User: Which surface of the target does this binder cover? The target is a ribosomal protein eL8/eL30/eS12/Gadd45 domain-containing protein from a Clostridiales bacterium, and the design is a 91-residue minibinder.

Target sequence: MSEKVSGLLGLAFKAGHLVPGLEMGLKLIREGKAALAVLDQNAGANTQKKVKDACNHYQVQVMLLDAGILGLACGRPGMAAGAIRPGGFAEALRKLATHPKQ

Starting design: SSDEAFVRALEAMVEAHERGEEPVIPEDLVKDLTPKQRKAVEDLRAAFLKHAPESSLSVLIDYGQKAMKAGDENATLAIRAVIEEVALRNQ

Predicted complex (target, then binder):
Amino acid sequence: MSEKVSGLLGLAFKAGHLVPGLEMGLKLIREGKAALAVLDQNAGANTQKKVKDACNHYQVQVMLLDAGILGLACGRPGMAAGAIRPGGFAEALRKLATHPKQ
Amino acid sequence: SSDEAFVRALEAMVEAHERGEEPVIPEDLVKDLTPKQRKAVEDLRAAFLKHAPESSLSVLIDYGQKAMKAGDENATLAIRAVIEEVALRNQ
Repeated sequence: MSEKVSGLLGLAFKAGHLVPGLEMGLKLIREGKAALAVLDQNAGANTQKKVKDACNHYQVQVMLLDAGILGLACGRPGMAAGAIRPGGFAEALRKLATHPKQ
Repeated sequence: SSDEAFVRALEAMVEAHERGEEPVIPEDLVKDLTPKQRKAVEDLRAAFLKHAPESSLSVLIDYGQKAMKAGDENATLAIRAVIEEVALRNQ
């Protein structure tokens, strides 16, 4: 799961479909431009709460990522959160999360 | 265009793979490909054959990541387009 997810996130980042960063991610969520939020499992409690609360309010799915996967994908170590624009990358990520090894 | 032919060749191989068939590079498209694109198509065909039990999405992601790491922007863009198409088509 982690290898395929990391690869897909890297492709999405290069395409401009992954918007990394807590503040930029929340902006995308609040503007209705996010299909999926991504969250590092080791993100601080305040970051996790902000993302989960916004996603609950705006009806956006949260995908919890293994530690370090988001940072590796976007070349920004320690990146804790981001959002994915609507489209095929979001759908591909959902498919990987549902059936990681099948 | 060569880029359009490239995407269409990738799509044809994905469709064959999803039908459980051996991927075939359409001869009509080969003449429009650059030498680099022909190599990429042949490499992806080999990947589909080697990883036949895996989903087309899994094979495409792996190849796209390799192309991106190699700095092959043309292949990366084409693979990206096909990944998006495949993911949306299976909704």

Expert: The binder's fourth and fifth helices cover two helical stretches of the target, Lys4 to Ala15 and Gly88 to Leu96. That surface mixes glycines, alanines and larger hydrophobic residues with several lysines. All structures here are computed, and each outcome comes from comparing predicted interfaces, with nothing measured.

User: The first trial is Ser58→Arg in the binder's fourth helix, where the serine hydrogen-bonds to the target's Lys4. What happens?

Expert: The change is predicted to weaken binding. The variant cannot be placed reliably on the target, perhaps because a long, positive side chain suits a neighboring lysine poorly.

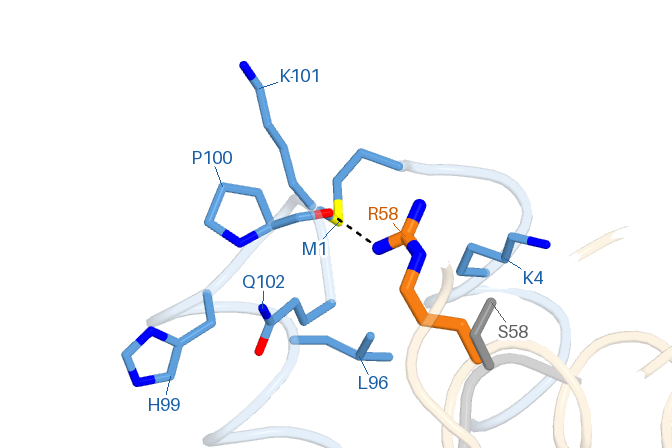
Ser58→Arg near the target's Lys4 and Leu96, with the old side chain gray, the new one orange and target residues blue. Only one of the repeated predictions is pictured each time, with dashes for its possible hydrogen bonds; the discussion ignores those that don't recur across predictions.

User: What about Ala87→Leu, in the fifth helix? The alanine touches the target's Gly88, Glu91 and Ala92, with a backbone hydrogen bond to Lys95.

Expert: It underperforms the starting design in silico, and no dependable complex emerges. Leucine probably needs more room than this close approach allows.

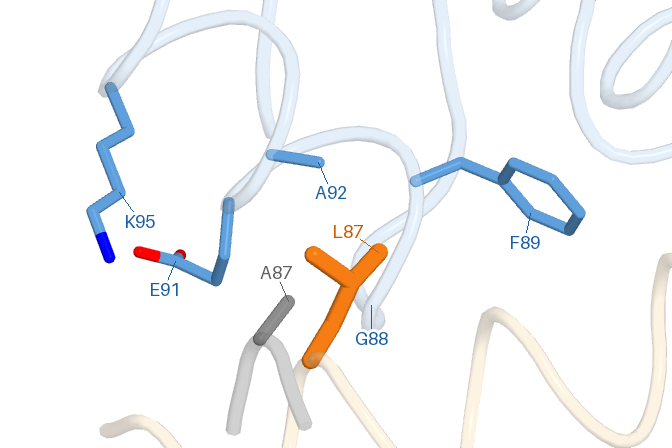
Ala87→Leu beside the target's Gly88, Glu91, Ala92 and Lys95.

User: And Leu57→Met with Glu84→Pro? The leucine rests against the target's Ala92, and the glutamate against Gly88 and Phe89.

Expert: Together they are predicted to weaken binding, and the binder's placement becomes uncertain. Proline may disrupt the fifth helix, but methionine could share the blame.

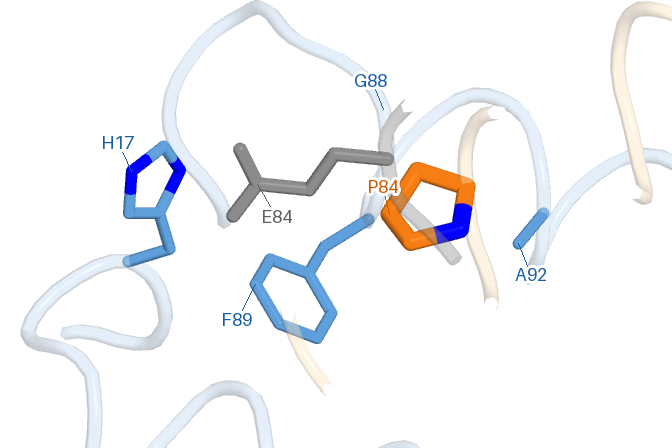
Glu84→Pro near the target's His17, Gly88 and Phe89.

User: How does Asn90→Glu fare? This binder loop residue has no consistent contact with the target.

Expert: Predicted binding is about the same, so the starting design stays the running best. The glutamate forms a salt bridge with the target's Lys95, but an exposed pairing on a flexible loop may add little.

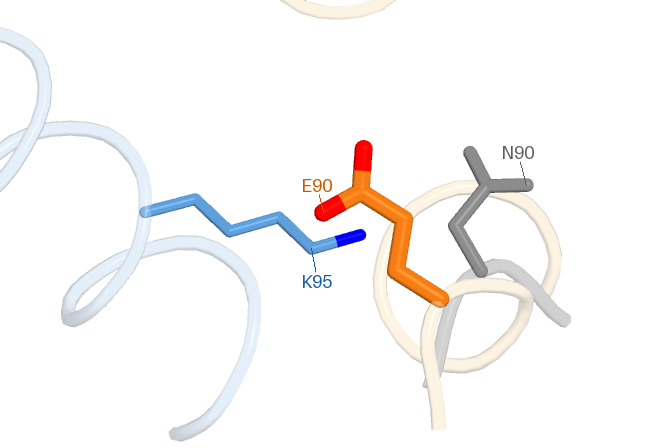
Asn90→Glu with the target's Lys95.

User: Next come Ile61→Asp and Met68→Gln, both in the fourth helix. The isoleucine contacts the target's Lys4, Gly7, Leu8 and Leu96, and the methionine covers Gly10, Leu11 and Lys14.

Expert: The pair underperforms in silico, leaving no trustworthy pose. Polar groups are probably costly to bury against these leucines and glycines, though the two effects cannot be separated.

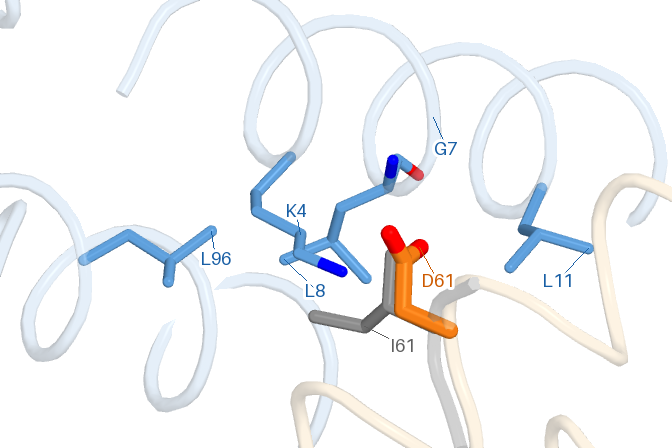
Ile61→Asp laid onto the earlier design's pose, near the target's Lys4, Gly7, Leu8 and Leu96.

User: What does Ile61→Leu do alone, against those same four target residues?

Expert: It is predicted to weaken binding, and the complex is again uncertain. Leucine is equally large and hydrophobic but branches farther from the backbone, so shape seems to matter here.

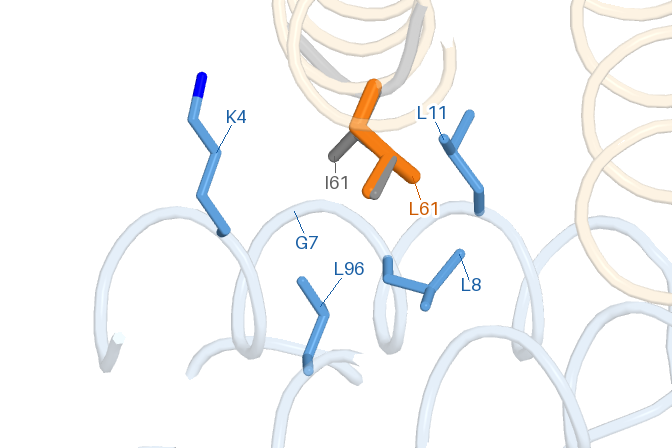
Ile61→Leu laid onto the earlier design's pose, near the target's Gly7, Leu8 and Leu11.

User: Back at the loop asparagine, which lacks a regular partner, what about Asn90→Thr?

Expert: It performs about level with the running best in silico and is not kept. Threonine hydrogen-bonds to the target's Lys95, yet as with glutamate, reaching that lysine from here appears to count for little.

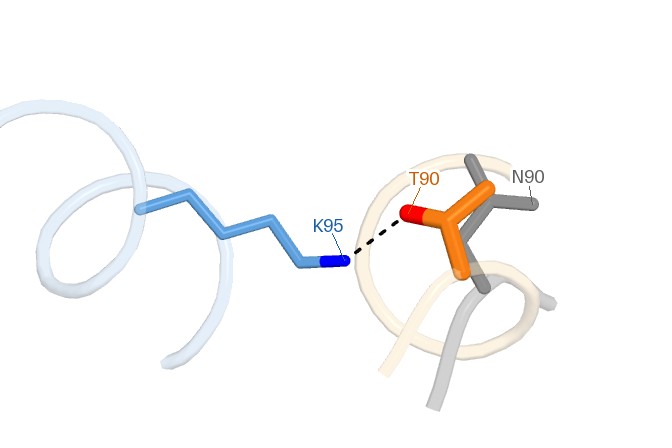
Asn90→Thr with the target's Lys95.

User: Now Ser58→Gln with Thr76→Met. The serine bonds to the target's Lys4, while the threonine, in the fifth helix, only grazes Leu11.

Expert: Binding is predicted to weaken, and no reliable arrangement appears. Both side chains grow, so crowding is plausible at either position.

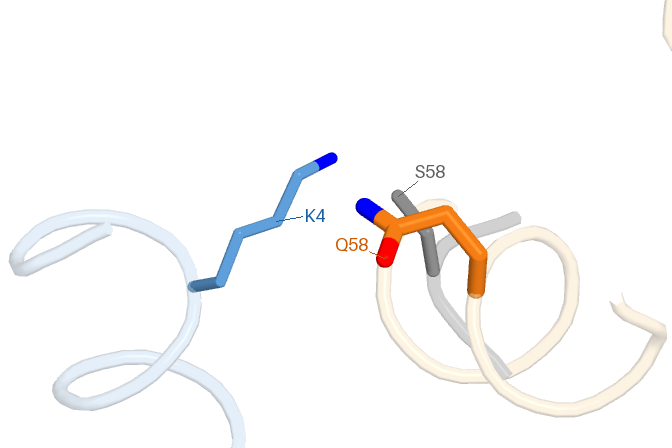
Ser58→Gln beside the target's Lys4.

User: What about Ala87→Gly? That alanine sits against the target's Gly88, Glu91 and Ala92, and its backbone bonds to Lys95.

Expert: This is predicted to strengthen binding by a large margin, and it becomes the running best. Glycine gives up the side-chain contacts but keeps the backbone bond. The binder's Ile83 now reaches the target's Phe89, its Val86 adds a backbone hydrogen bond to Lys95, and its Leu88 meets the target's own Gly87. Removing the methyl group probably lets the fifth helix settle closer, which also fits the result with leucine.

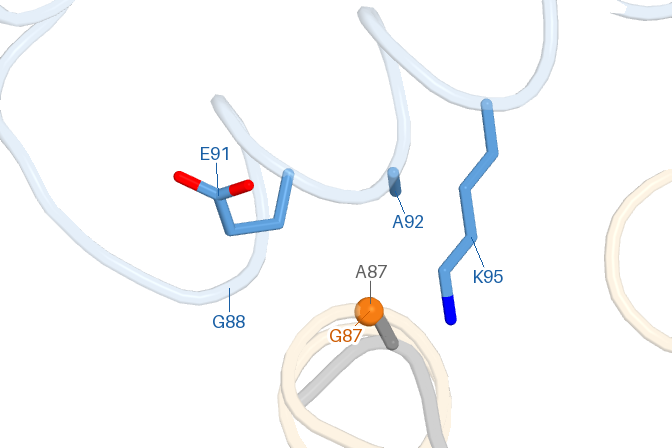
Ala87→Gly facing the target's Gly88, Glu91, Ala92 and Lys95.

User: On that design, how do Glu73→Asp and Arg89→Lys fare? The glutamate, in the fifth helix, has no lasting target contact, and the loop arginine makes a backbone hydrogen bond to the target's Lys95.

Expert: They underperform the running best in silico. The aspartate finds no steady partner and the lysine keeps the backbone bond, so the contacts do not explain the drop.

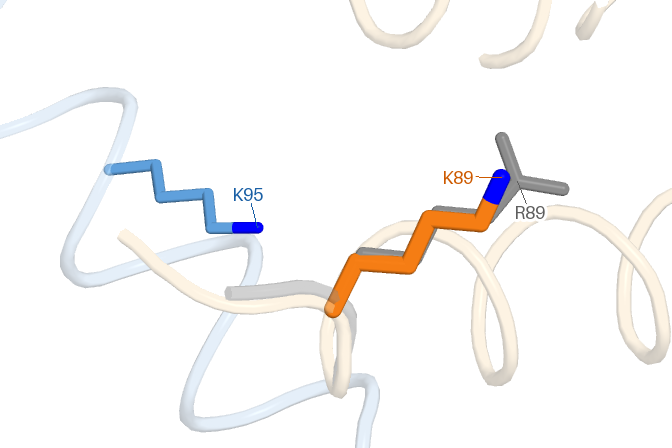
Arg89→Lys beside the target's Lys95.

User: What does Ser58→Arg do with the binder's Gly87 in place? The serine still hydrogen-bonds to the target's Lys4.

Expert: The prediction is much weaker binding, with no dependable pose. Bulk and positive charge beside that lysine remain the likely causes.

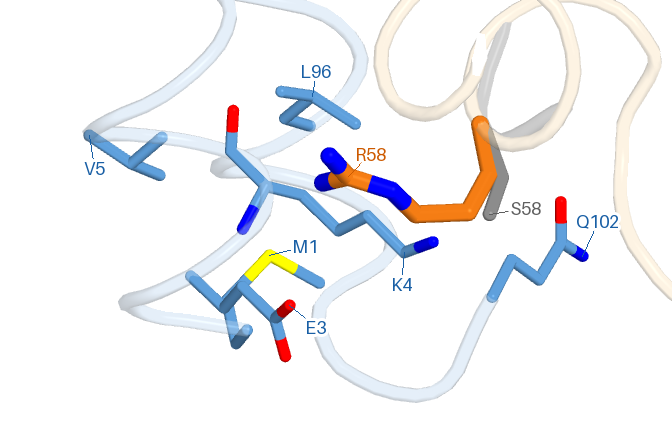
Ser58→Arg laid onto the earlier design's pose, near the target's Glu3, Lys4 and Leu96.

User: Next is Glu73→Asp with Arg80→Ile, both in the fifth helix. The glutamate has no regular partner, and the arginine lies against the target's Ala15 and Phe89.

Expert: This pair far outperforms the running best in silico, and both changes are carried forward. Asp73 forms a salt bridge with the target's Lys14, while Ile80 contacts Lys14, Ala15 and Phe89. The binder's Thr76 also reaches Lys14, although its Ile61 loses the target's Leu96.

Isoleucine plausibly suits this hydrophobic patch, and removing arginine's charge may let the lysine approach the aspartate. That would explain why Asp73 makes no bridge in its earlier trial, but neither change is tested alone.

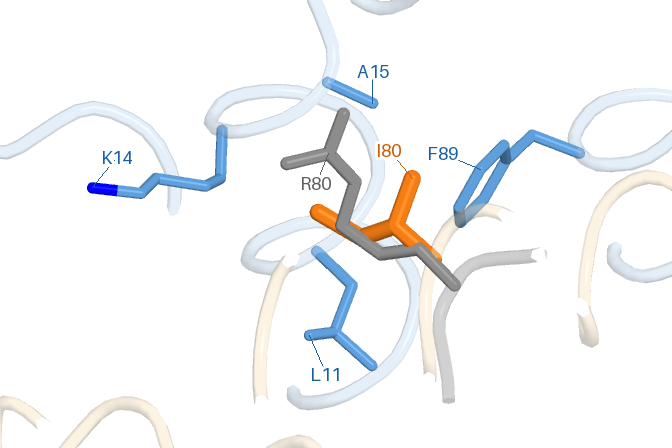
Arg80→Ile among the target's Leu11, Lys14, Ala15 and Phe89.

User: How about Leu57→Val with Gln65→Trp, in the fourth helix? The leucine now contacts the target's Ala92 and Leu96, and the glutamine lies over Gly7.

Expert: The combination is predicted to weaken binding. Valine only brushes Ala92, and tryptophan still meets just Gly7. The binder's Glu54 gains a salt bridge with the target's Lys4, but its Ile61 loses that lysine and its Val86 loses the bond to Lys95. Valine may be too short, or tryptophan may shift the helix.

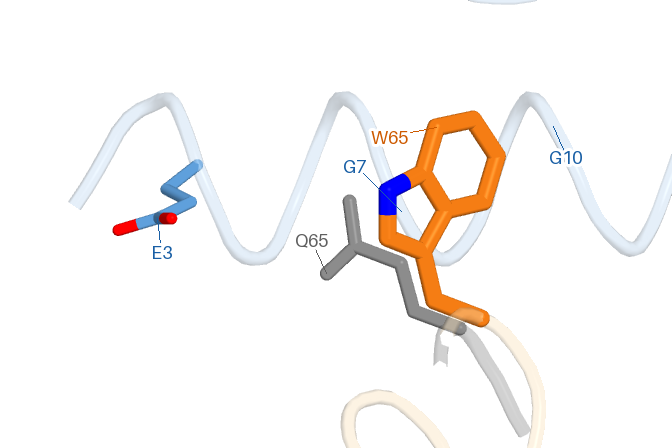
Gln65→Trp over the target's Glu3, Gly7 and Gly10.

User: And Leu57→Asn alone, where the leucine meets the target's Ala92 and Leu96?

Expert: It heavily underperforms in silico, and the binder's position becomes uncertain. A polar amide likely makes a poor cover for two hydrophobic residues. Taken with the methionine and valine variants, this suggests that leucine's shape may matter too.

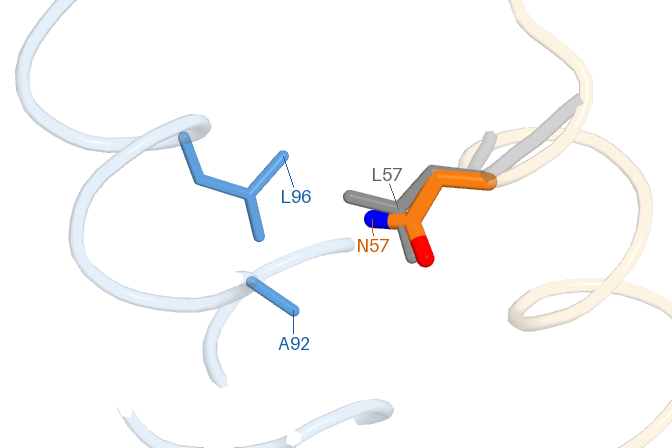
Leu57→Asn laid onto the earlier design's pose, beside the target's Ala92 and Leu96.

User: What about Ser58→Lys, replacing the serine that bonds to the target's Lys4?

Expert: Binding is predicted to weaken sharply, with no reliable complex. Charge repulsion may contribute, but length is what lysine, arginine and glutamine share, so the site probably needs something small.

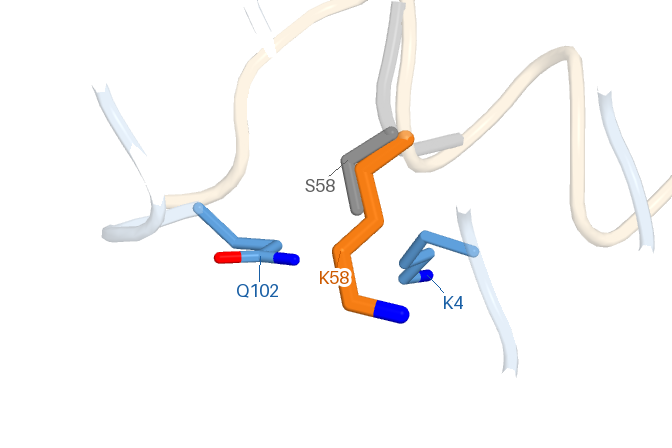
Ser58→Lys laid onto the earlier design's pose, near the target's Lys4 and Gln102.

User: How does Glu54→Gln fare? This binder loop residue only skims the target's Lys4.

Expert: It greatly underperforms the running best in silico. The glutamine holds no consistent target contact. Losing so light a touch hardly explains the drop, though the negative charge may help by attracting the lysine from a distance.

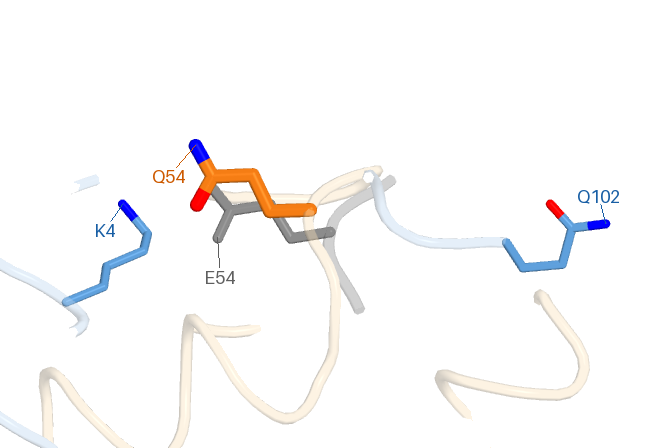
Glu54→Gln near the target's Lys4 and Gln102.

User: What about Ile80→Arg with Gly87→Ala, restoring two starting residues? The isoleucine contacts the target's Lys14, Ala15 and Phe89, and the glycine's backbone bonds to Lys95.

Expert: Predicted binding weakens greatly. Arginine touches Ala15 and Phe89 but misses Lys14, while alanine keeps the backbone bond and regains the target's Gly88, Glu91 and Ala92. The binder's Glu84 picks up the target's Gly88, but its Thr76, Ile83 and Leu88 lose the target's Lys14, Phe89 and Gly87 respectively. The closer fit seems to be undone, and the remaining Asp73 is not enough to preserve the predicted gain.

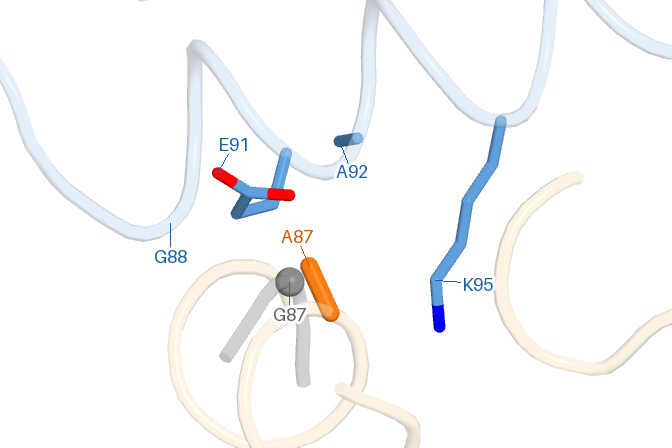
Gly87→Ala facing the target's Gly88, Glu91, Ala92 and Lys95.

User: Which design is best overall?

Expert: The one carrying Glu73→Asp, Arg80→Ile and Ala87→Gly. It far outperforms the start in silico, and its interface is predicted with confidence.

Final design: SSDEAFVRALEAMVEAHERGEEPVIPEDLVKDLTPKQRKAVEDLRAAFLKHAPESSLSVLIDYGQKAMKAGDDNATLAIIAVIEEVGLRNQ

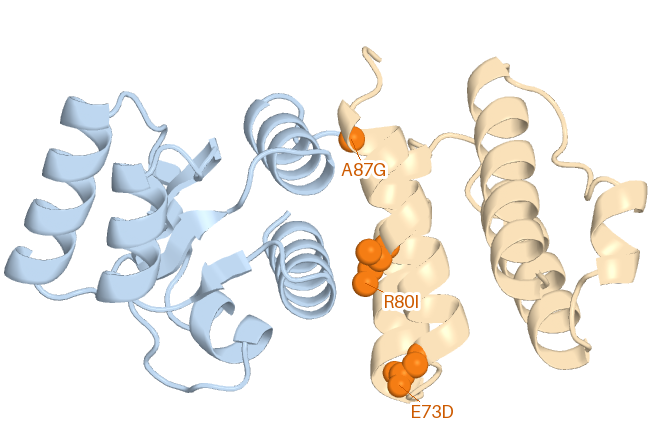
The whole final complex, with the target pale blue, the binder pale orange and the side chains that differ from the start as orange spheres.

User: So what does this target want from a binder?

Expert: On the binder's fourth helix, the predictions favor well-fitted hydrophobic side chains: Leu57 against the target's Ala92 and Leu96, Ile61 against Gly7 and Leu8, and probably Met68 over Gly10 and Leu11. On the fifth, they favor glycine at 87, which appears to let the binder's Ile83 reach the target's Phe89 while the backbone at 86, 87 and 89 bonds to Lys95. They also favor Ile80 and Asp73 as a pair, giving hydrophobic cover for the target's Ala15 and Phe89 and a salt bridge to Lys14.

Near the target's Lys4, the models prefer the binder's small, hydrogen-bonding Ser58 and its negative Glu54. The final model also pairs the binder's Asp62 with that lysine and its Glu84 with the target's His17, though no trial isolates either contact.

The predictions argue against long side chains at binder position 58, anything larger than glycine at 87, polar or reshaped residues at 57 and 61, and loss of the charge at 54. Extra contacts from position 90 to the target's Lys95 bring no clear predicted benefit.